Mutating a nanobody against an Acidobacteriaceae glycosyl transferase family 28 C-terminal domain-containing protein

Target sequence, possibly one domain of the protein: MRPEFFAIEKKPLGGKKRLLVFGASQGARVLNELMPKIMDRLLDAFPDLEVVHQTGAGHGDSTLEGYKRAGVGFERVTVTPYLDDMATQFEAADLILCRSGASTMAELAAAGRAAVLVPFPKAADEHQRKNAEAFVAIGAAEMVLESELNEEKVLEVLGKLLKDDLRREKMGTRARRLAHPDAVKVIGDMVLELAGHKA

Starting nanobody (VHH): QVQLQESGGGLVQAGGSLRLSCAASGSTSGIKRMGWYRQAPGKQRELVAAIYSDGYTVYANSVKGRFTISRDNAANTVYLQMNSLKPEDTAVYYCNVRARISEDEVAEYWGQGTQVTVSS

Co-folded model of the target and the binder:
Amino acid sequence: MRPEFFAIEKKPLGGKKRLLVFGASQGARVLNELMPKIMDRLLDAFPDLEVVHQTGAGHGDSTLEGYKRAGVGFERVTVTPYLDDMATQFEAADLILCRSGASTMAELAAAGRAAVLVPFPKAADEHQRKNAEAFVAIGAAEMVLESELNEEKVLEVLGKLLKDDLRREKMGTRARRLAHPDAVKVIGDMVLELAGHKA
Amino acid sequence: QVQLQESGGGLVQAGGSLRLSCAASGSTSGIKRMGWYRQAPGKQRELVAAIYSDGYTVYANSVKGRFTISRDNAANTVYLQMNSLKPEDTAVYYCNVRARISEDEVAEYWGQGTQVTVSS
Repeated sequence: MRPEFFAIEKKPLGGKKRLLVFGASQGARVLNELMPKIMDRLLDAFPDLEVVHQTGAGHGDSTLEGYKRAGVGFERVTVTPYLDDMATQFEAADLILCRSGASTMAELAAAGRAAVLVPFPKAADEHQRKNAEAFVAIGAAEMVLESELNEEKVLEVLGKLLKDDLRREKMGTRARRLAHPDAVKVIGDMVLELAGHKA
Repeated sequence: QVQLQESGGGLVQAGGSLRLSCAASGSTSGIKRMGWYRQAPGKQRELVAAIYSDGYTVYANSVKGRFTISRDNAANTVYLQMNSLKPEDTAVYYCNVRARISEDEVAEYWGQGTQVTVSS
């Protein structure tokens, strides 16, 4: 993991809020399709919110068109297929909506940022769901299964967290407790314990 | 094209109430969002409340619990009931409508504004 993630500090409260939406290269297709449908409501509800939406390779144009069709202006929403500096993006974020791959979980832990996790349902051995469950178990993140994800649910979960600065700060602090150079192994060991031991 | 006709502004003492109305006419079948903005002197225009065609509502934090937005879909009219008014609510209030006008375009329409003045 890049060492700059470990240098990320708590974000000062107040001022403009940043939501980071991103997915792995396999796709955040569900997020790319869903977020344009609810962004007008989210931006209305949080007048100081700015959004960065990383779409993944080959999905930038279709996602941008989705925002345009929804009448969402681009003064407050940035849509891009790639992010050049993930540590800077995590540092700027007040809330992160993303998949729960092992690399992402290690970066979230090191950055100490609140997250809403949407596990990729076709990941081998349900690894993404298990990764997300490990964070939820210690209060470090919230999880929404893709099968339960819809306009109402995403507005509810994001709205709840965007309005509660103290809750987000606590979630980030708990995530940082998992920040280690071998975090993938540590998270994997936690997943094995949750899934099998003494059940 | 959507035309907007606003009414209901005026002068009121602190603690009082006003009800704003905005009737939309013309090509109204594409309306997806109706709402109210306000602008006090020297300040930026801010969203006060909005109501979406599916019934979803949004309120500025400064007005929650005191203001209620509603709409009469048959009349294409949006209302803002403003209770427990404070001097800080003094502003020009603008009706705003967002409507789909083609497959790829959502247009935004503004009223001319109505003054609300809340005296102490």

The site is mostly helical, comprising target D40, R41, D44, A45, E65, K68, R69, A70 and L155, plus G71 in a loop. In the starting nanobody, CDR1 forms salt bridges with target D40 and D44, CDR2 covers the stretch from D40 to A45 and reaches L155, and CDR3 meets R69 and G71. Framework L47 rests against target D44.

All structures and binding verdicts here come from computation, not from experiment. Numbering runs sequentially along each chain, with no antibody scheme. Mutations are always in the nanobody, and each step is compared with the parent, the best design up to that point.

1. The mutation is Y to A at position 52, in CDR2. Y52 lies against target D40 and R41, hydrogen bonds to the backbone of both, and also hydrogen bonds to D44. The variant is far inferior by the score and is dropped. No reliable pose emerges, probably because a methyl group replaces neither the ring's surface nor the hydroxyl's hydrogen bonding.

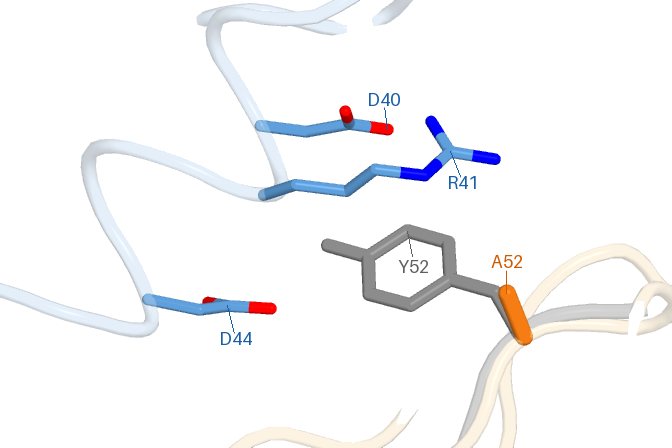
Y to A at position 52, overlaid on the parent's pose near target D40, R41 and D44, with the old side chain gray, the new one orange and target residues blue. Throughout, dashed lines are the polar contacts of just the one model drawn; the text follows the consensus of the predictions, so the two can differ.

2. In CDR3, the mutation is R to K at position 98, where the arginine only grazes target D40 and D44. By the score this design is superior, and it becomes the parent. K98 forms a salt bridge with target D40 and a hydrogen bond to the G71 backbone, while nanobody K32 loses its own bridge to D40. The charge is unchanged, so the gain may come from how the smaller amine fits between these partners.

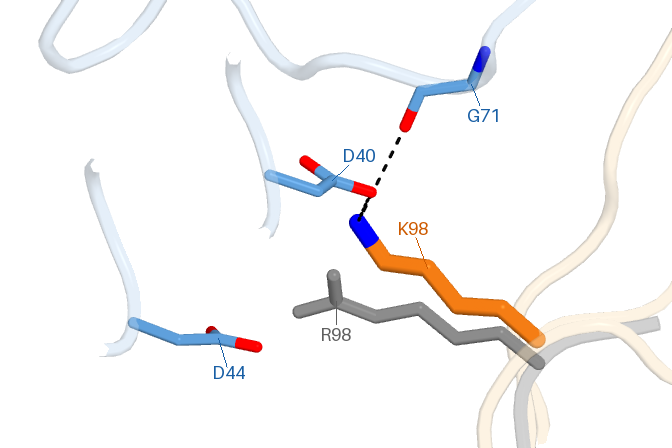
R to K at position 98, with target D40, D44 and G71.

3. Next is Y to V at position 56, a CDR2 residue whose ring sits on target R41 and L155. The result is inferior by the score, so the parent stays. V56 hardly reaches R41, and nanobody Y52 loses its packing on D40 and both backbone hydrogen bonds. A large ring at 56 seems both to cover the target and to steady Y52.

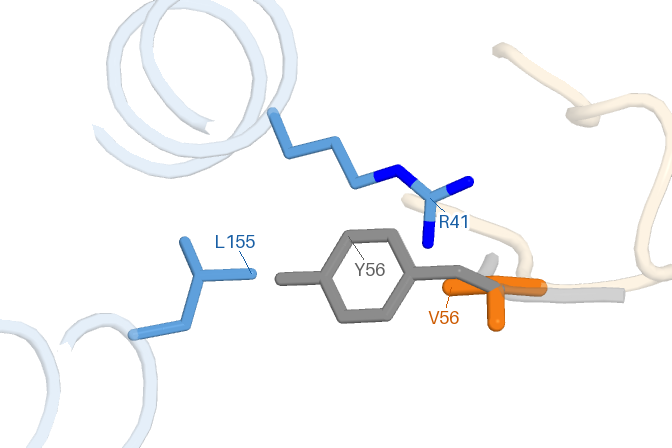
Y to V at position 56, with target R41 and L155.

4. This step combines Y to W at position 56, K to H at position 98 and D to Y at position 104. Y56 contacts target R41 and L155, and K98 bonds to D40 and G71. D104, in CDR3, pairs with target R69 but lies near the like-charged E65. The combination is superior by the score, and all three mutations carry forward. W56 retains the packing on R41 and L155, H98 has no lasting contact, and nanobody K32 regains its bridge to D40. Y104 hydrogen bonds to R69 and lies against it. A broader ring at 56 and relief of repulsion at 104 could each help, but this step cannot separate them.

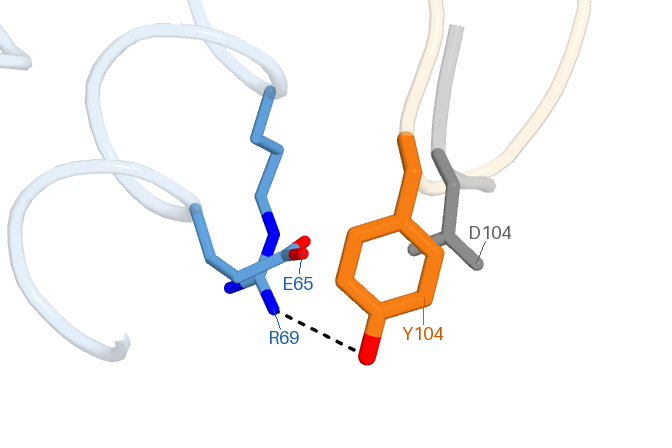
D to Y at position 104, with target E65 and R69.

5. The mutation is Y to V at position 52. In this parent, Y52 contacts target D40 and R41 and hydrogen bonds to D44 and the D40 backbone. The score rates the variant far inferior, and it is set aside. It has no dependable pose, which suggests that a short hydrophobic side chain cannot stand in for tyrosine.

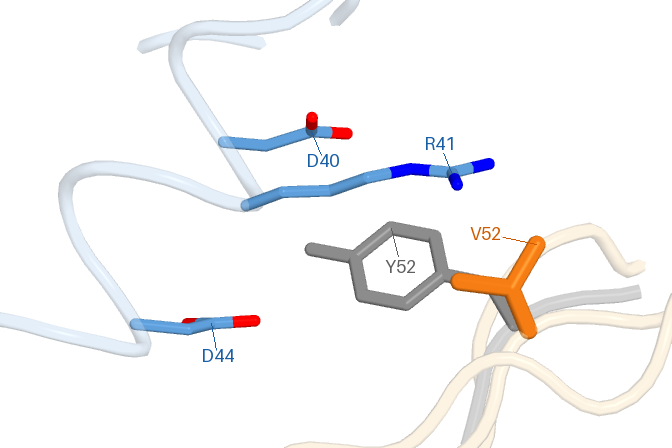
Y to V at position 52, overlaid on the parent's pose near target D40, R41 and D44.

6. Here the mutations are R to Y at position 33, Y to R at position 52 and D to V at position 54. R33 in CDR1 pairs with target D44, D54 in CDR2 pairs with R41, and Y52 touches D40, R41 and D44. Far inferior by the score, the design is discarded. Its placement on the target is uncertain. Removing both salt bridges along with the ring is a plausible cause, though their shares are unknown.

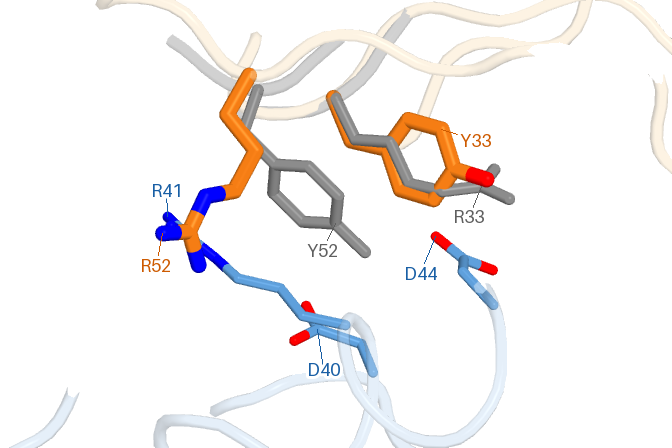
Y to R at position 52 and R to Y at position 33, overlaid on the parent's pose near target D40, R41 and D44.

7. This step makes R to F at position 33, Y to R at position 52 and Y to M at position 104. The old residues hold target D44, the D40 to D44 stretch and R69, respectively. The parent stays, as this variant is far inferior by the score. Again there is no trustworthy pose. Keeping nanobody D54 is not enough, and the loss of Y52 alone could account for the result.

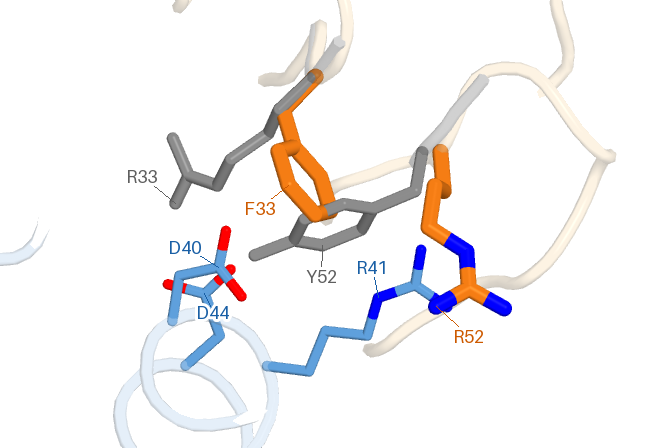
Y to R at position 52 and R to F at position 33, overlaid on the parent's pose near target D40, R41 and D44.

8. The mutation is W to Y at position 56, restoring the starting residue where tryptophan covers target R41 and L155. It proves far inferior by the score, and W56 is retained. Y56 touches the same residues, but the pose shifts. This isolates a contribution from tryptophan in the current parent. Its larger ring may seat the nanobody better, although the contacts alone do not explain so large a drop.

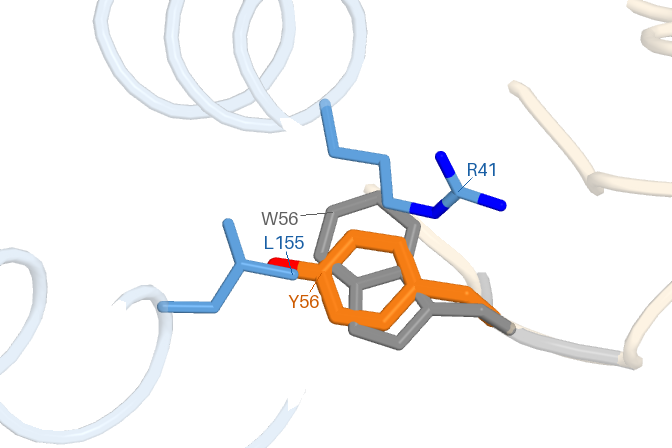
W to Y at position 56, with target R41 and L155.

9. The mutations are W to Y at position 56, R to A at position 100 and Y to F at position 104. W56 rests on target R41 and L155, R100 in CDR3 hydrogen bonds to the R69 backbone, and Y104 bonds to and lies against R69. By the score the design is far inferior, and it goes no further. Its pose is unreliable. Losing hydrogen bond donors near R69 may add to the known cost at 56, but neither CDR3 mutation is tested alone.

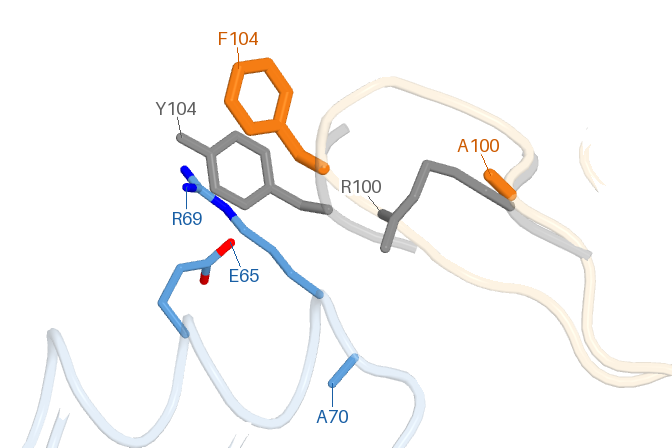
Y to F at position 104 and R to A at position 100, with target E65, R69 and A70.

10. In CDR1, the mutation is K to Y at position 32. K32 makes a salt bridge with target D40 and a hydrogen bond to the A70 backbone. The score is essentially unchanged, and the parent is kept. Y32 merely brushes D40, A70 and G71. The lysine's bonds apparently add little, perhaps because water competes well for these polar groups.

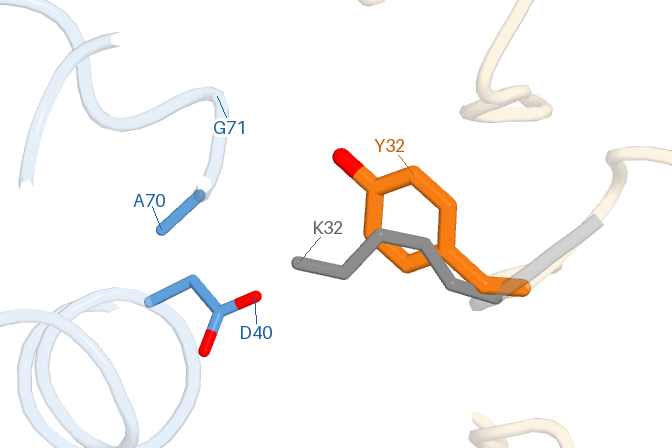
K to Y at position 32, with target D40, A70 and G71.

11. This step, all in CDR2, makes A to R at position 50, Y to T at position 52 and W to F at position 56. A50 scarcely meets target D44, Y52 contacts D40, R41 and D44, and W56 covers R41 and L155. The outcome is far inferior by the score, leaving the parent in place. No convincing pose is found. Arginine could in principle pair with D44, but any benefit may be masked by the smaller residues at 52 and 56.

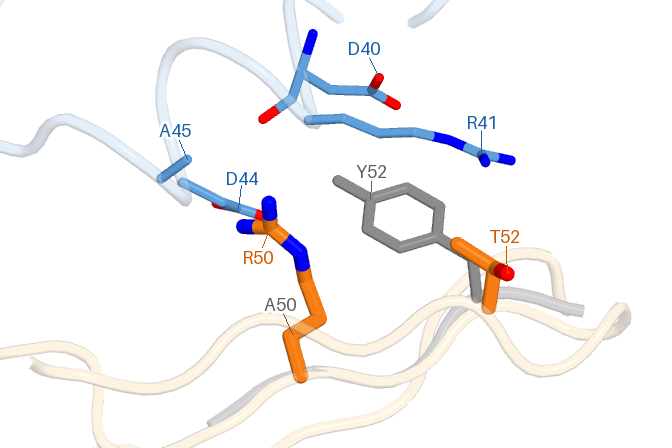
A to R at position 50 and Y to T at position 52, overlaid on the parent's pose near target D40, R41, D44 and A45.

12. The mutations are R to Y at position 33, D to E at position 54 and Y to R at position 104. Their old partners are target D44, R41 and R69, respectively. The score marks this design far inferior, and it is not kept. The nanobody adopts a different pose, with Y33 against target I138, R104 just grazing R167, and E54 lacking a stable partner. Y52 and W56 evidently do not suffice to hold the site. Losing the D44 bridge or bringing a positive charge toward R69 could be responsible.

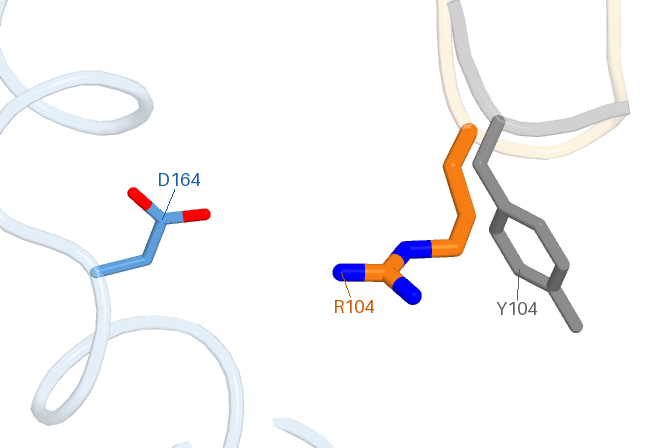
Y to R at position 104, with the parent laid onto the new pose and target D164 drawn.

13. In CDR2, the mutation is V to P at position 58, where valine nestles against target D44 and A45. This is far inferior by the score, so V58 stays. P58 touches only D44. Nanobody Y52 gains packing on D44, and W56 on D44 and A45, but K32 and R100 lose their hydrogen bonds to the A70 and R69 backbones. Proline constrains the main chain and may tilt the nanobody away from that side of the site.

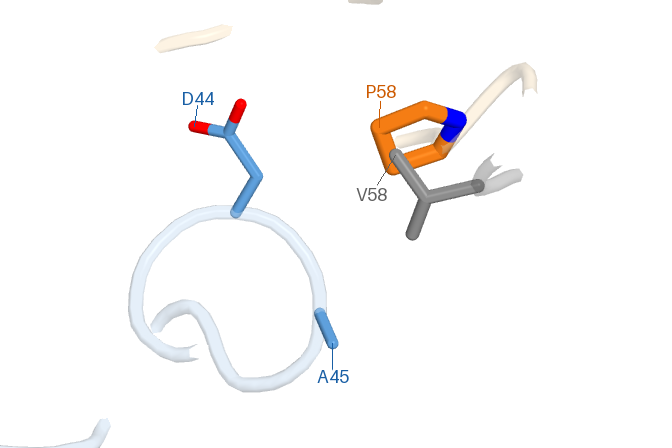
V to P at position 58, with target D44 and A45.

14. The mutation is V to T at position 106, a CDR3 residue resting on target G71. The variant is about level by the score and does not replace the parent. T106 contacts A70 and G71 and hydrogen bonds to the R69 backbone. The backbone of nanobody E103 also gains a hydrogen bond to R69, while Y104 stops packing on it. Threonine has nearly valine's shape, and the gains and losses may cancel.

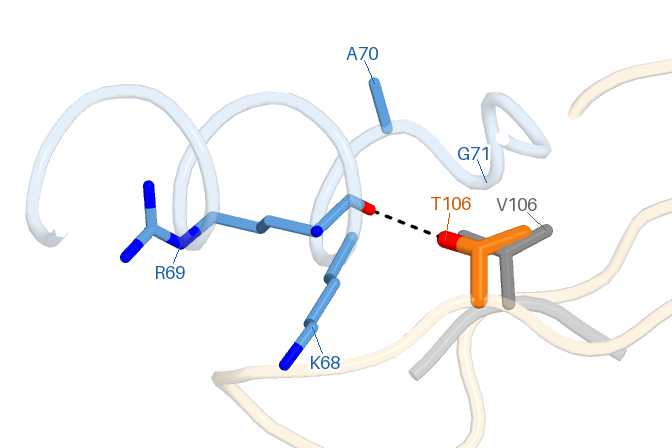
V to T at position 106, with target K68, R69, A70 and G71.

15. This step joins V to F at position 58, Y to W at position 104 and V to S at position 106. The old residues contact target D44 and A45, R69, and G71, respectively. It comes out far inferior by the score and is dropped. F58 keeps both partners, W104 lies on E65 and R69 without tyrosine's hydrogen bond, and S106 trades G71 for a hydrogen bond to the R69 backbone. These contacts do not clearly explain the drop, though the bulkier rings may fit poorly.

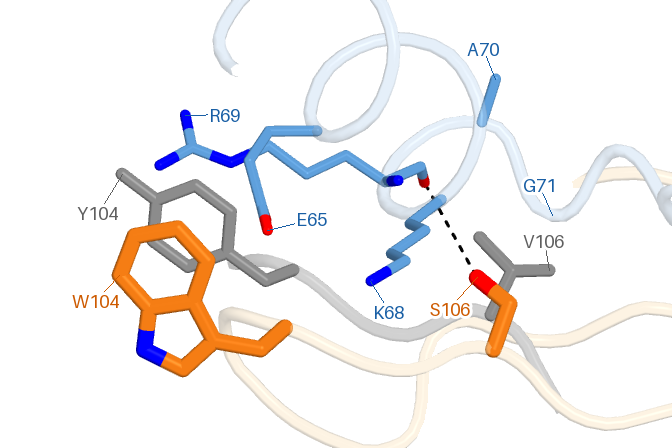
Y to W at position 104 and V to S at position 106, with target E65, K68, R69, A70 and G71.

16. The mutations are K to W at position 32, Y to V at position 52 and W to F at position 56. K32 bonds to target D40 and A70, Y52 contacts D40, R41 and D44, and W56 covers R41 and L155. By the score the variant is far inferior, and the parent stands. No credible pose results. Valine at 52 does this alone in step 5, so little can be learned about the other mutations.

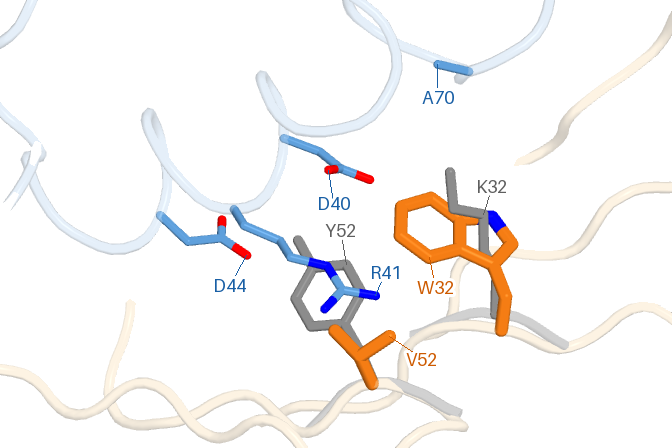
K to W at position 32 and Y to V at position 52, overlaid on the parent's pose near target D40, R41, D44 and A70.

The best design overall comes from step 4 and differs from the start by W56, H98 and Y104. It is far superior to the start by the score, and its interface is predicted with confidence.

Final nanobody: QVQLQESGGGLVQAGGSLRLSCAASGSTSGIKRMGWYRQAPGKQRELVAAIYSDGWTVYANSVKGRFTISRDNAANTVYLQMNSLKPEDTAVYYCNVHARISEYEVAEYWGQGTQVTVSS

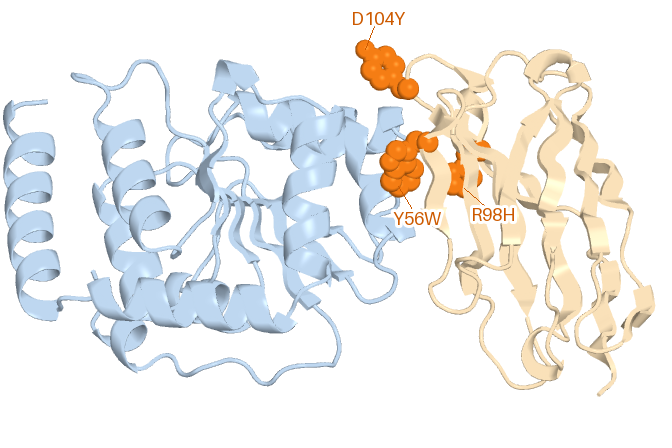
The final complex, with the target pale blue, the nanobody pale orange and side chains that differ from the start as orange spheres.

The predictions favor a binder built around CDR2. Position 52 calls for tyrosine, offering a ring and hydrogen bonds to the target's D40, R41 and D44 patch, and every variant without it lacks a reliable pose. Position 56 favors the broad ring of tryptophan over target R41 and L155, and position 58 suits compact valine against D44 and A45.

Around this core, the favored design pairs nanobody R33 with target D44 and D54 with R41, and sets R100 and Y104 against R69. Those four positions are only changed alongside others, so their individual value is less certain. There is more freedom at 32, which tolerates tyrosine, at 106, which tolerates threonine, and at 98, which needs no steady contact in the best design. The predictions argue against smaller side chains at 52 or 56, proline at 58, and giving up the R33 salt bridge while placing a positive charge at 104.